# Side-chain replacements in a nanobody designed against a DUF2493 protein

The target was a DUF2493 domain-containing protein from Hyphomicrobiales.

Target sequence: MTKALICGGRNVGRTDPRVAGSQAGLELRKASAERMFVSKKMDELHQAKNFTLIIAGNEGGAERLGAQWGAANKVVVQLFERKKSSRESVIQRNTRMLDEAAPELVIAFGGGESTQALLVEANRRGVAVLEFALPKD

Starting nanobody sequence: EVQLVESGGGLVQTGDSLRLSCAASGSLSGLYSMAWFRQAPGKQRELVARVKVSGDLMYADFAKVRFTISRDTAKQTVYLQMSSLRPEDTAVYYCAVQLEADMYWGQGTQVTVSS

Computed backbone of the complex, before any changes:
């Protein structure tokens, strides 16, 4: 029974509406493959860990897919939006997720520097970390 | 099931060296990382050093110069060599293993550094 934080790239599972022509077809297949990959990994981990809470930011990509997966699988979802009143940064919001929700597992799908900073901080706190590269094709 | 046994703690003087070891007594079939954490009285548990699955090493800032982590994969054992010990290093030192999605902790070994 595990509280899991889902993070990663903001573009995971998404298409860029500016892409046209034959590149639009490739973009759609890439996004679909990414969504299927995330769903499959979440299913496998849920079967092994019996998630009781999904913790995620609400800024798109991997975070949105994690939240959507939780809702679809009847797992409670706790969303952490950046606080505008305090001009909270992504890094500060991620720290707040670790402080307030106290995840036992952090799962990352792709992502950049803010995701890596979250993984480093989770490791520093002794929270288990799983990092998945996105499928290329 | 994984069980971790730490050893090597004790009472030492400022400037001394000490080597901690931690052996896993269960099967670590799969990808795993091993780490040392410490907890001083009244403080939160904090990472000292980690050997990642890749073999790459990660150190807390306070440990980078004075401490060395190493792993013996064949013995499923992780070591922490501590040099130039200071009173502020006094803490219970915990071994930790992440095996896949699971985190395992040892019972801890006390390190006390006197003036």

Nothing was measured in the laboratory; all structures and outcomes were computational predictions.

## 1. Q98M and D102Q

The first candidate carried Q98M and D102Q in CDR3 (numbered sequentially along the chain) and scored far below the incumbent, the starting design. Binder Q98 had rested against target A128 and hydrogen-bonded to the backbone of target V129, while D102 had formed a salt bridge with target K49. Methionine lacked the amide and glutamine the charge, so either loss could have mattered. No reliable binding pose emerged.

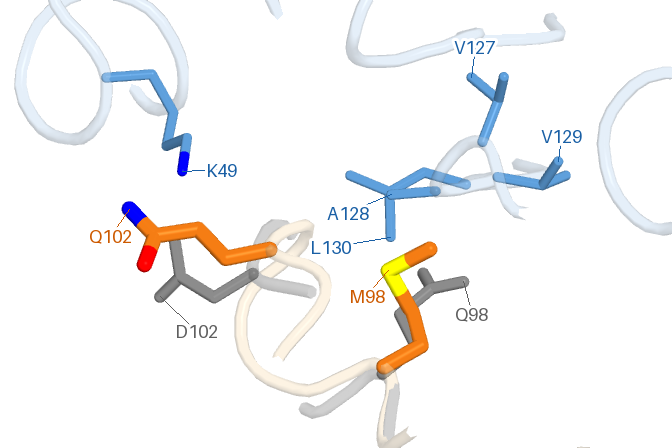
Q98M and D102Q overlaid on the incumbent's pose near target K49, A128 and V129, with old side chains gray, new ones orange and target residues blue. The close-ups each come from a single predicted structure, whose polar contacts are dashed; the text follows the consensus of the predictions, so the two can differ.

## 2. A101E

The CDR3 replacement A101E scored far below the incumbent. Alanine had fitted against target K49 and L105, whereas the glutamate candidate could not be placed with confidence. Despite the nearby lysine, a larger, charged side chain probably suited this partly hydrophobic spot poorly.

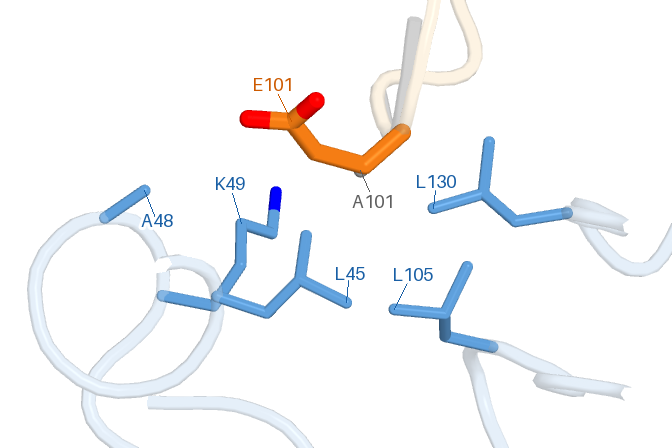
A101E beside target L45, K49 and L105.

## 3. M58Y

With M58Y in CDR2, the candidate scored far below the incumbent. Methionine had lain against target V120 and N123, and the pose became uncertain without it. A rigid aromatic ring may have been unable to follow the surface as the flexible chain had.

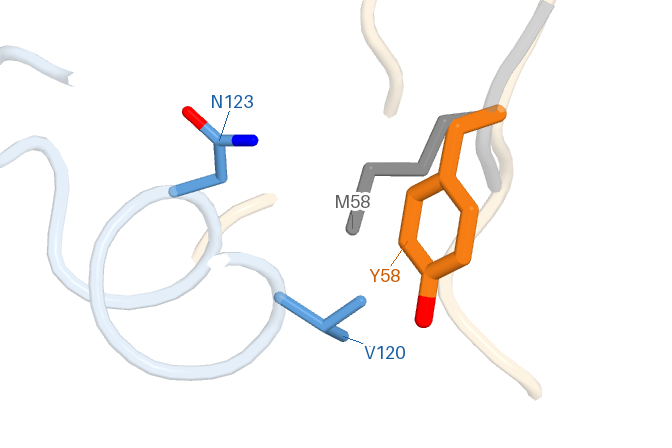
M58Y superimposed on the incumbent's pose, with target V120 and N123.

## 4. M58L and D102L

Combining M58L with D102L gave a score far below the incumbent's. Branched leucine altered the shape that had met target V120 and N123, and leucine at binder position 102 could not pair with the charge of target K49. The complex was too uncertain to show which mattered more.

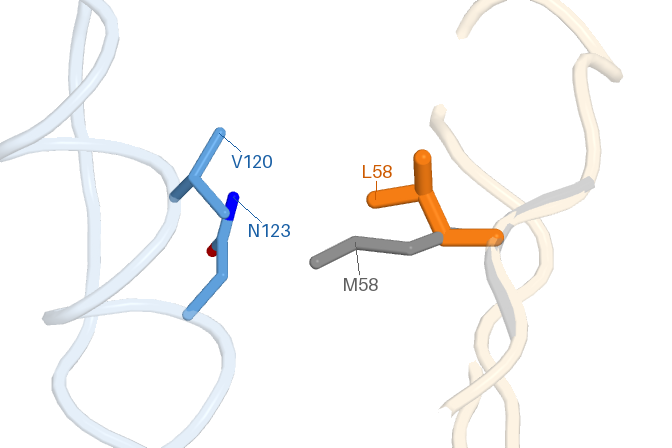
M58L overlaid on the incumbent's pose beside target V120 and N123.

## 5. A101P and D102G

The pair A101P and D102G scored far below the incumbent. The original residues had supplied packing against target K49 and L105 and the salt bridge to K49. Rigid proline next to flexible glycine may have reshaped CDR3, although there was no dependable pose to confirm this.

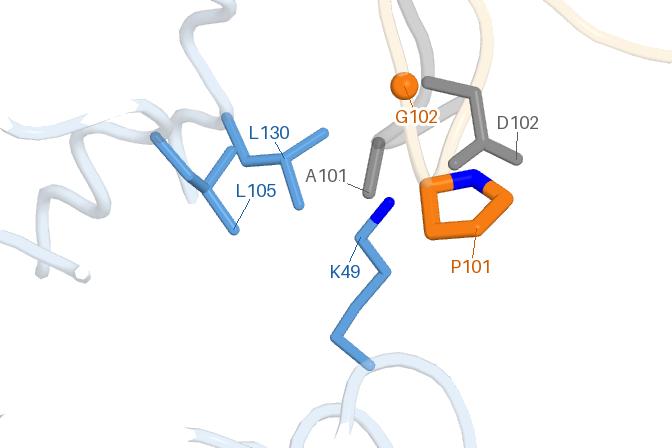
A101P and D102G laid over the incumbent's pose near target K49, L105 and L130.

## 6. Q98Y and D102E

A candidate bearing Q98Y and D102E scored far below the incumbent, and its placement was unresolved. Glutamate kept the charge that had paired with target K49 but lengthened its reach. Tyrosine put a bulky ring where glutamine had bonded to the backbone of target V129. That was the more drastic change chemically, but its effect was not isolated.

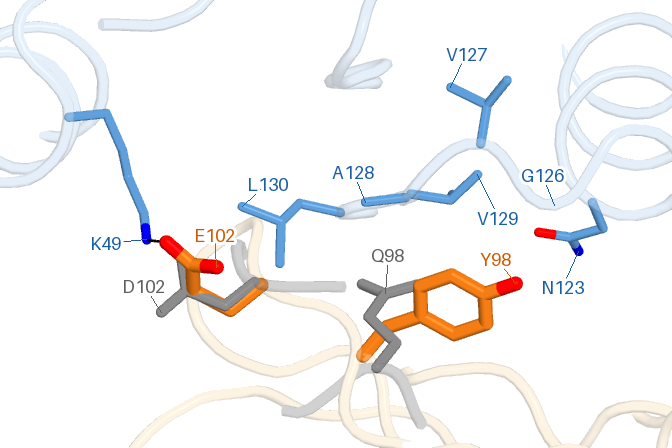
Q98Y and D102E with target K49, A128 and V129.

## 7. A101M and M103Y

Together, A101M and M103Y in CDR3 scored far below the incumbent. Binder M101 kept alanine's contacts with target K49 and L105 and also reached L45 and L130. Binder Y103 spread across target G126, V127 and A128, where methionine had met only G126. These broader contacts did not explain the result.

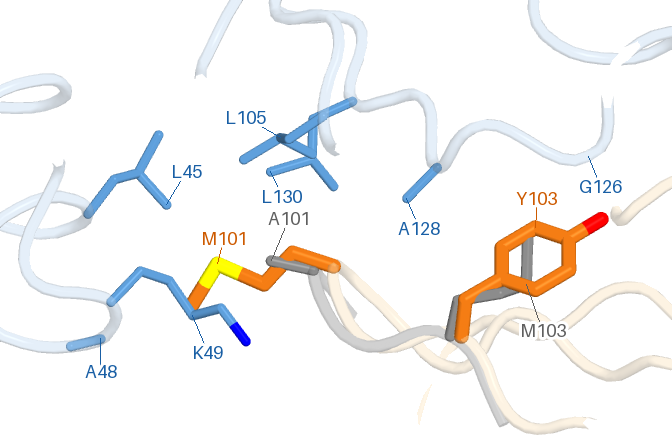
A101M and M103Y among target L45, K49, L105, G126, A128 and L130.

## 8. E100I and A101L

The CDR3 replacements E100I and A101L left the candidate scoring far below the incumbent. Binder E100 had only grazed target L130, while A101 had sat against target K49 and L105. The more hydrophobic pair yielded no trustworthy pose, possibly because leucine was too bulky for alanine's place.

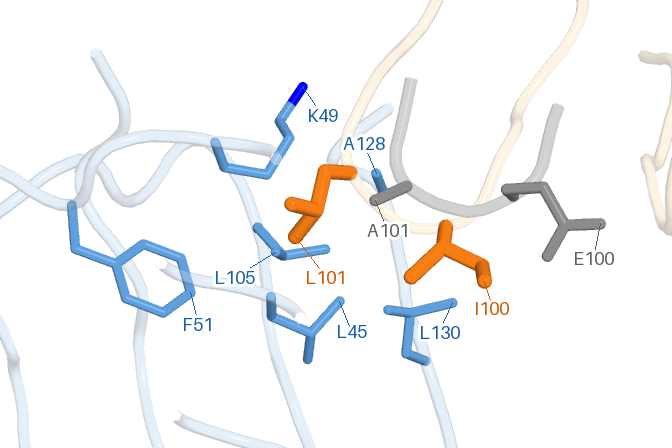
E100I and A101L overlaid on the incumbent's pose near target K49, L105 and L130.

## 9. M103I

On its own, M103I scored far below the incumbent, which was still the starting design. Methionine had leaned on G126 in a target loop, and the candidate had no well-defined pose. Glycine exposes the backbone to close approach, which may have suited a flexible chain better than β-branched isoleucine.

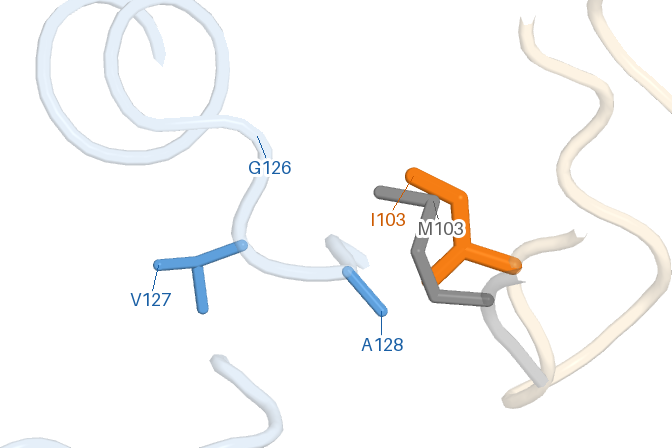
M103I next to target G126, V127 and A128.

## 10. R50K and D102F

The candidate with R50K in CDR2 and D102F in CDR3 scored above the incumbent and replaced it. Binder R50 had lain against target N123 and hydrogen-bonded to its backbone; K50 also bonded to N123, without the packing. Binder F102 exchanged the salt bridge for packing against target K49, plausibly along the lysine's hydrocarbon stem.

Nearby, binder A101 gained a backbone hydrogen bond to target K49 and lost contact with L105. Neither replacement could be credited alone, but the salt bridge was evidently dispensable in this combination.

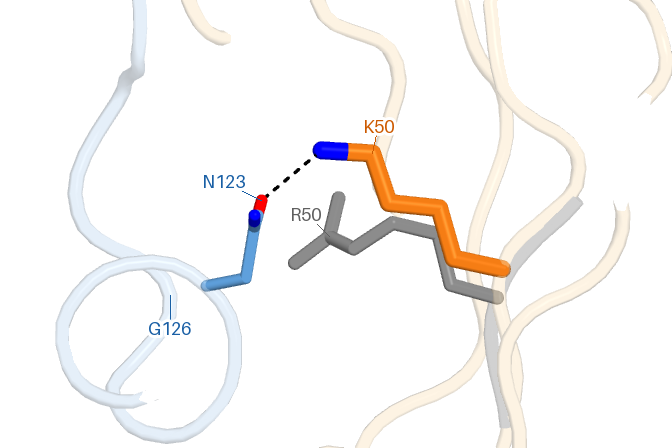
R50K with target N123 and G126.

## 11. A101Y and M103E

Adding A101Y and M103E produced a score far below the new incumbent's. In that design, binder A101 had engaged target K49, and M103 had rested on target A128. No convincing pose was found. Tyrosine may have crowded the lysine, or glutamate may have brought an unpartnered charge to a nonpolar contact.

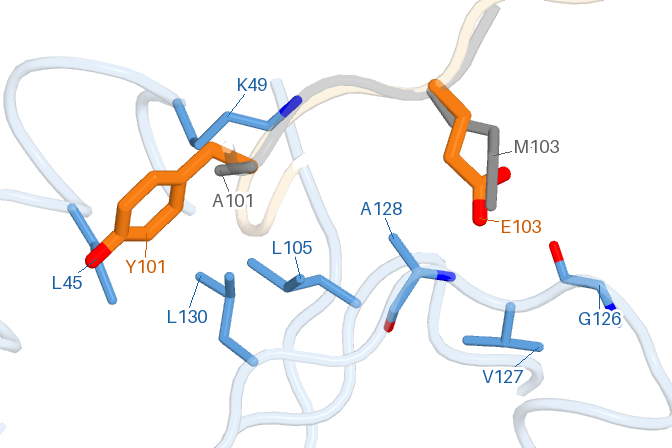
A101Y and M103E superimposed on the incumbent's pose near target K49, L105 and A128.

## 12. F102Y and M103T

F102Y with M103T scored far below the incumbent. The contacts of binder F102 with target K49 and of M103 with target A128 gave way to an uncertain pose. Tyrosine added only a hydroxyl, whereas threonine was short and β-branched. The resemblance to M103I suggested, without proving, that position 103 was responsible.

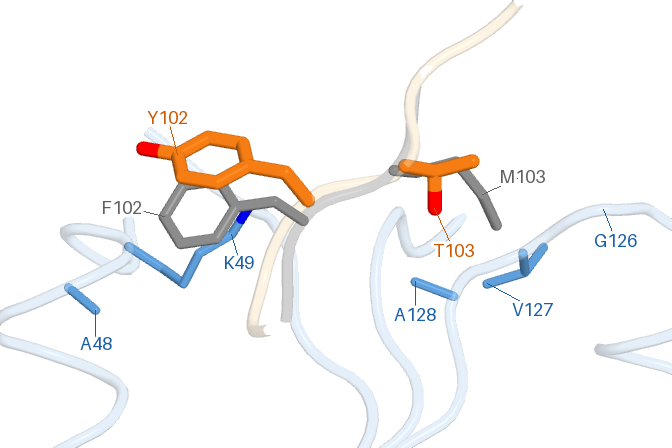
F102Y and M103T laid over the incumbent's pose beside target K49, G126 and A128.

## 13. E100T and F102L

Introducing E100T and F102L put the score far below the incumbent's. Threonine, like glutamate, merely brushed target L130, and leucine scarcely reached target K49, which phenylalanine had covered. Binder A101 regained target L105 but lost its backbone hydrogen bond to K49. Looser engagement of the lysine, with nothing gained at position 100, was a plausible cause.

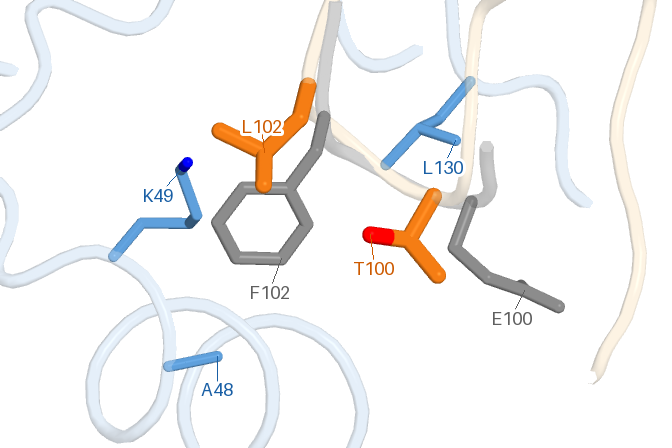
E100T and F102L with target A48, K49 and L130.

## 14. E100W and F102S

The combination of E100W and F102S scored above the incumbent, and both were carried forward. Where glutamate had hardly met target L130, tryptophan settled against L45 and A48 on a target helix. Serine replaced phenylalanine's packing with a hydrogen bond to target K49, and binder A101 traded its backbone bond to K49 for contact with target L105.

Covering a nonpolar patch with a broad ring while giving the lysine a polar partner probably helped, although the contributions were not separated.

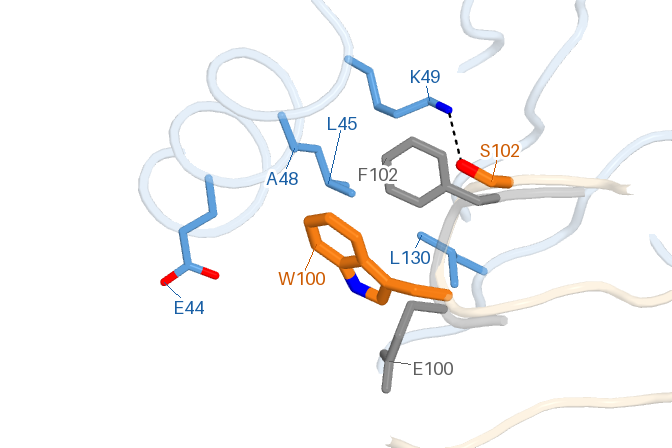
E100W and F102S beside target L45, A48 and K49.

## 15. K50E and S102R

With K50E and S102R, the candidate scored far below the incumbent. Binder K50 and S102 had hydrogen-bonded to target N123 and K49, respectively, and the new complex could not be modelled reliably. Reversing the charge at position 50 may have disrupted the first bond, while arginine may have repelled the target lysine.

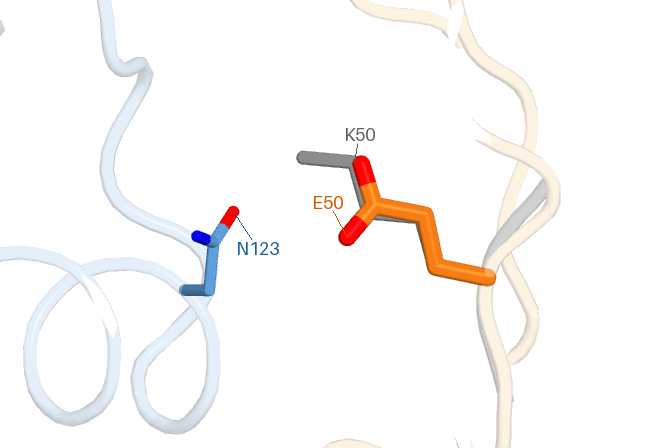
K50E overlaid on the incumbent's pose next to target N123.

## 16. Y32N

The single CDR1 replacement Y32N scored above the incumbent and was retained. Tyrosine had made no consistent contact with the target, and asparagine only skimmed target V129 and L130. The gain belonged to this replacement, but such faint contact did not explain it. An indirect effect on loop shape was one possibility.

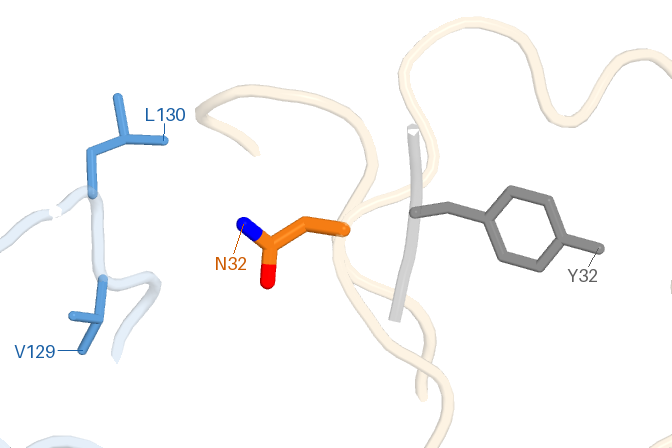
Y32N near target V129 and L130.

## 17. A101P

A101P, this time alone, scored far below the incumbent. Alanine had nestled against target K49 and L105, and proline left the pose in doubt. Because proline restricts the backbone and removes its amide hydrogen, it probably disturbed the CDR3 conformation that presented W100 and S102.

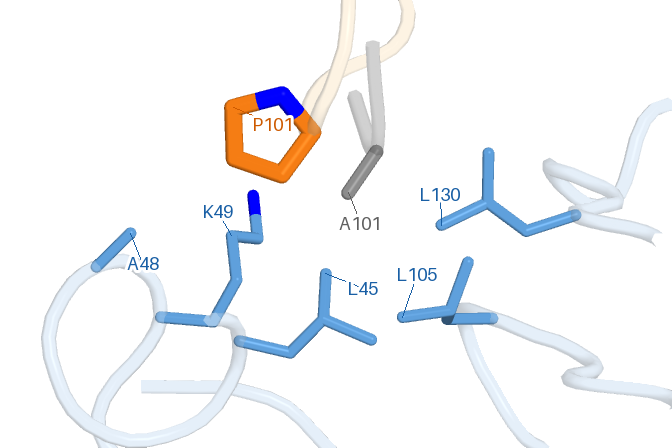
A101P superimposed on the incumbent's pose near target L45, K49 and L105.

## 18. W100L and S102E

The candidate carrying W100L and S102E scored below the incumbent. Leucine lost tryptophan's contacts with target L45 and A48 and only grazed L130. Glutamate formed a salt bridge with target K49 in place of serine's hydrogen bond. The charge pair apparently did not make up for the uncovered helix, though neither replacement was tested separately.

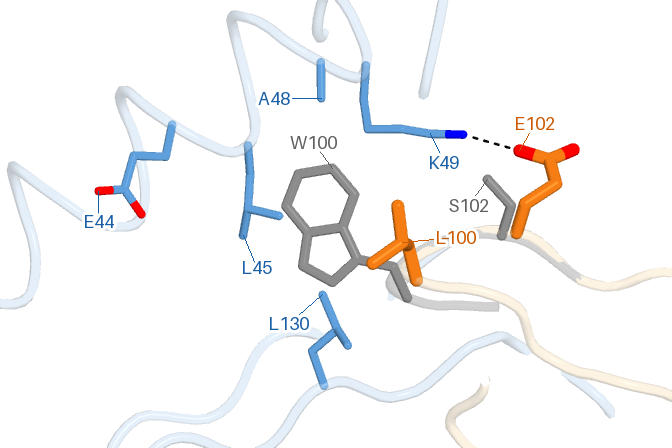
W100L and S102E with target L45, A48, K49 and L130.

## Final design and interface preferences

Candidate 16 was the best design overall. It carried Y32N, R50K, E100W and D102S relative to the starting nanobody, scored far above it, and had a confidently predicted interface.

Final nanobody sequence: EVQLVESGGGLVQTGDSLRLSCAASGSLSGLNSMAWFRQAPGKQRELVAKVKVSGDLMYADFAKVRFTISRDTAKQTVYLQMSSLRPEDTAVYYCAVQLWASMYWGQGTQVTVSS

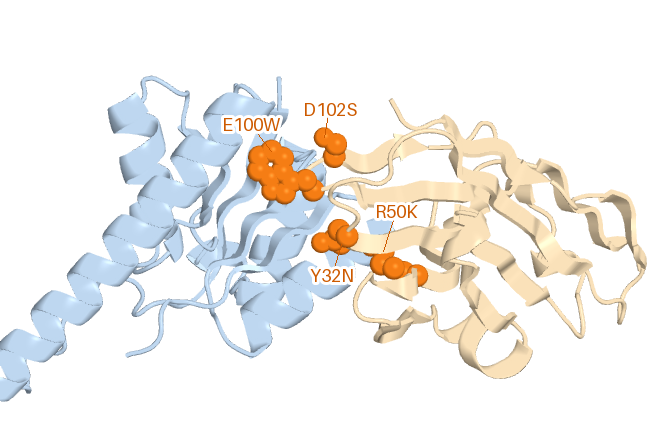
The whole final complex, with the target pale blue, the binder pale orange and side chains that differ from the start as orange spheres.

The predictions favored a binder that held the target's N123–V129 segment through close packing and hydrogen bonds. Framework residues F37 and W105 lay against target G126, and framework L47 contacted target N123 and R124, bonding backbone to backbone with the latter; none of these was varied. In CDR2, a hydrogen-bonding lysine at 50 and a flexible methionine at 58 met target N123. In CDR3, Q98 and M103 rested on target A128, with the glutamine's amide bonding to the V129 backbone.

Along the target's L45–K49 stretch, the predictions favored a large aromatic residue at binder position 100 and a small alanine at 101, which also met target L105. Position 102 accepted neutral partners for target K49, with serine in the best design, so a salt bridge was not required. At binder position 32, asparagine was preferred to tyrosine.

The clearest things to avoid, each isolated by a single replacement, were tyrosine at binder position 58, glutamate or proline at 101, and isoleucine at 103. Replacing Q98, placing bulky residues at 101, and combining an acid at 50 with arginine at 102 were also disfavored, though only in paired replacements. Neither wider contact nor an added charge pair was enough to ensure better predicted binding.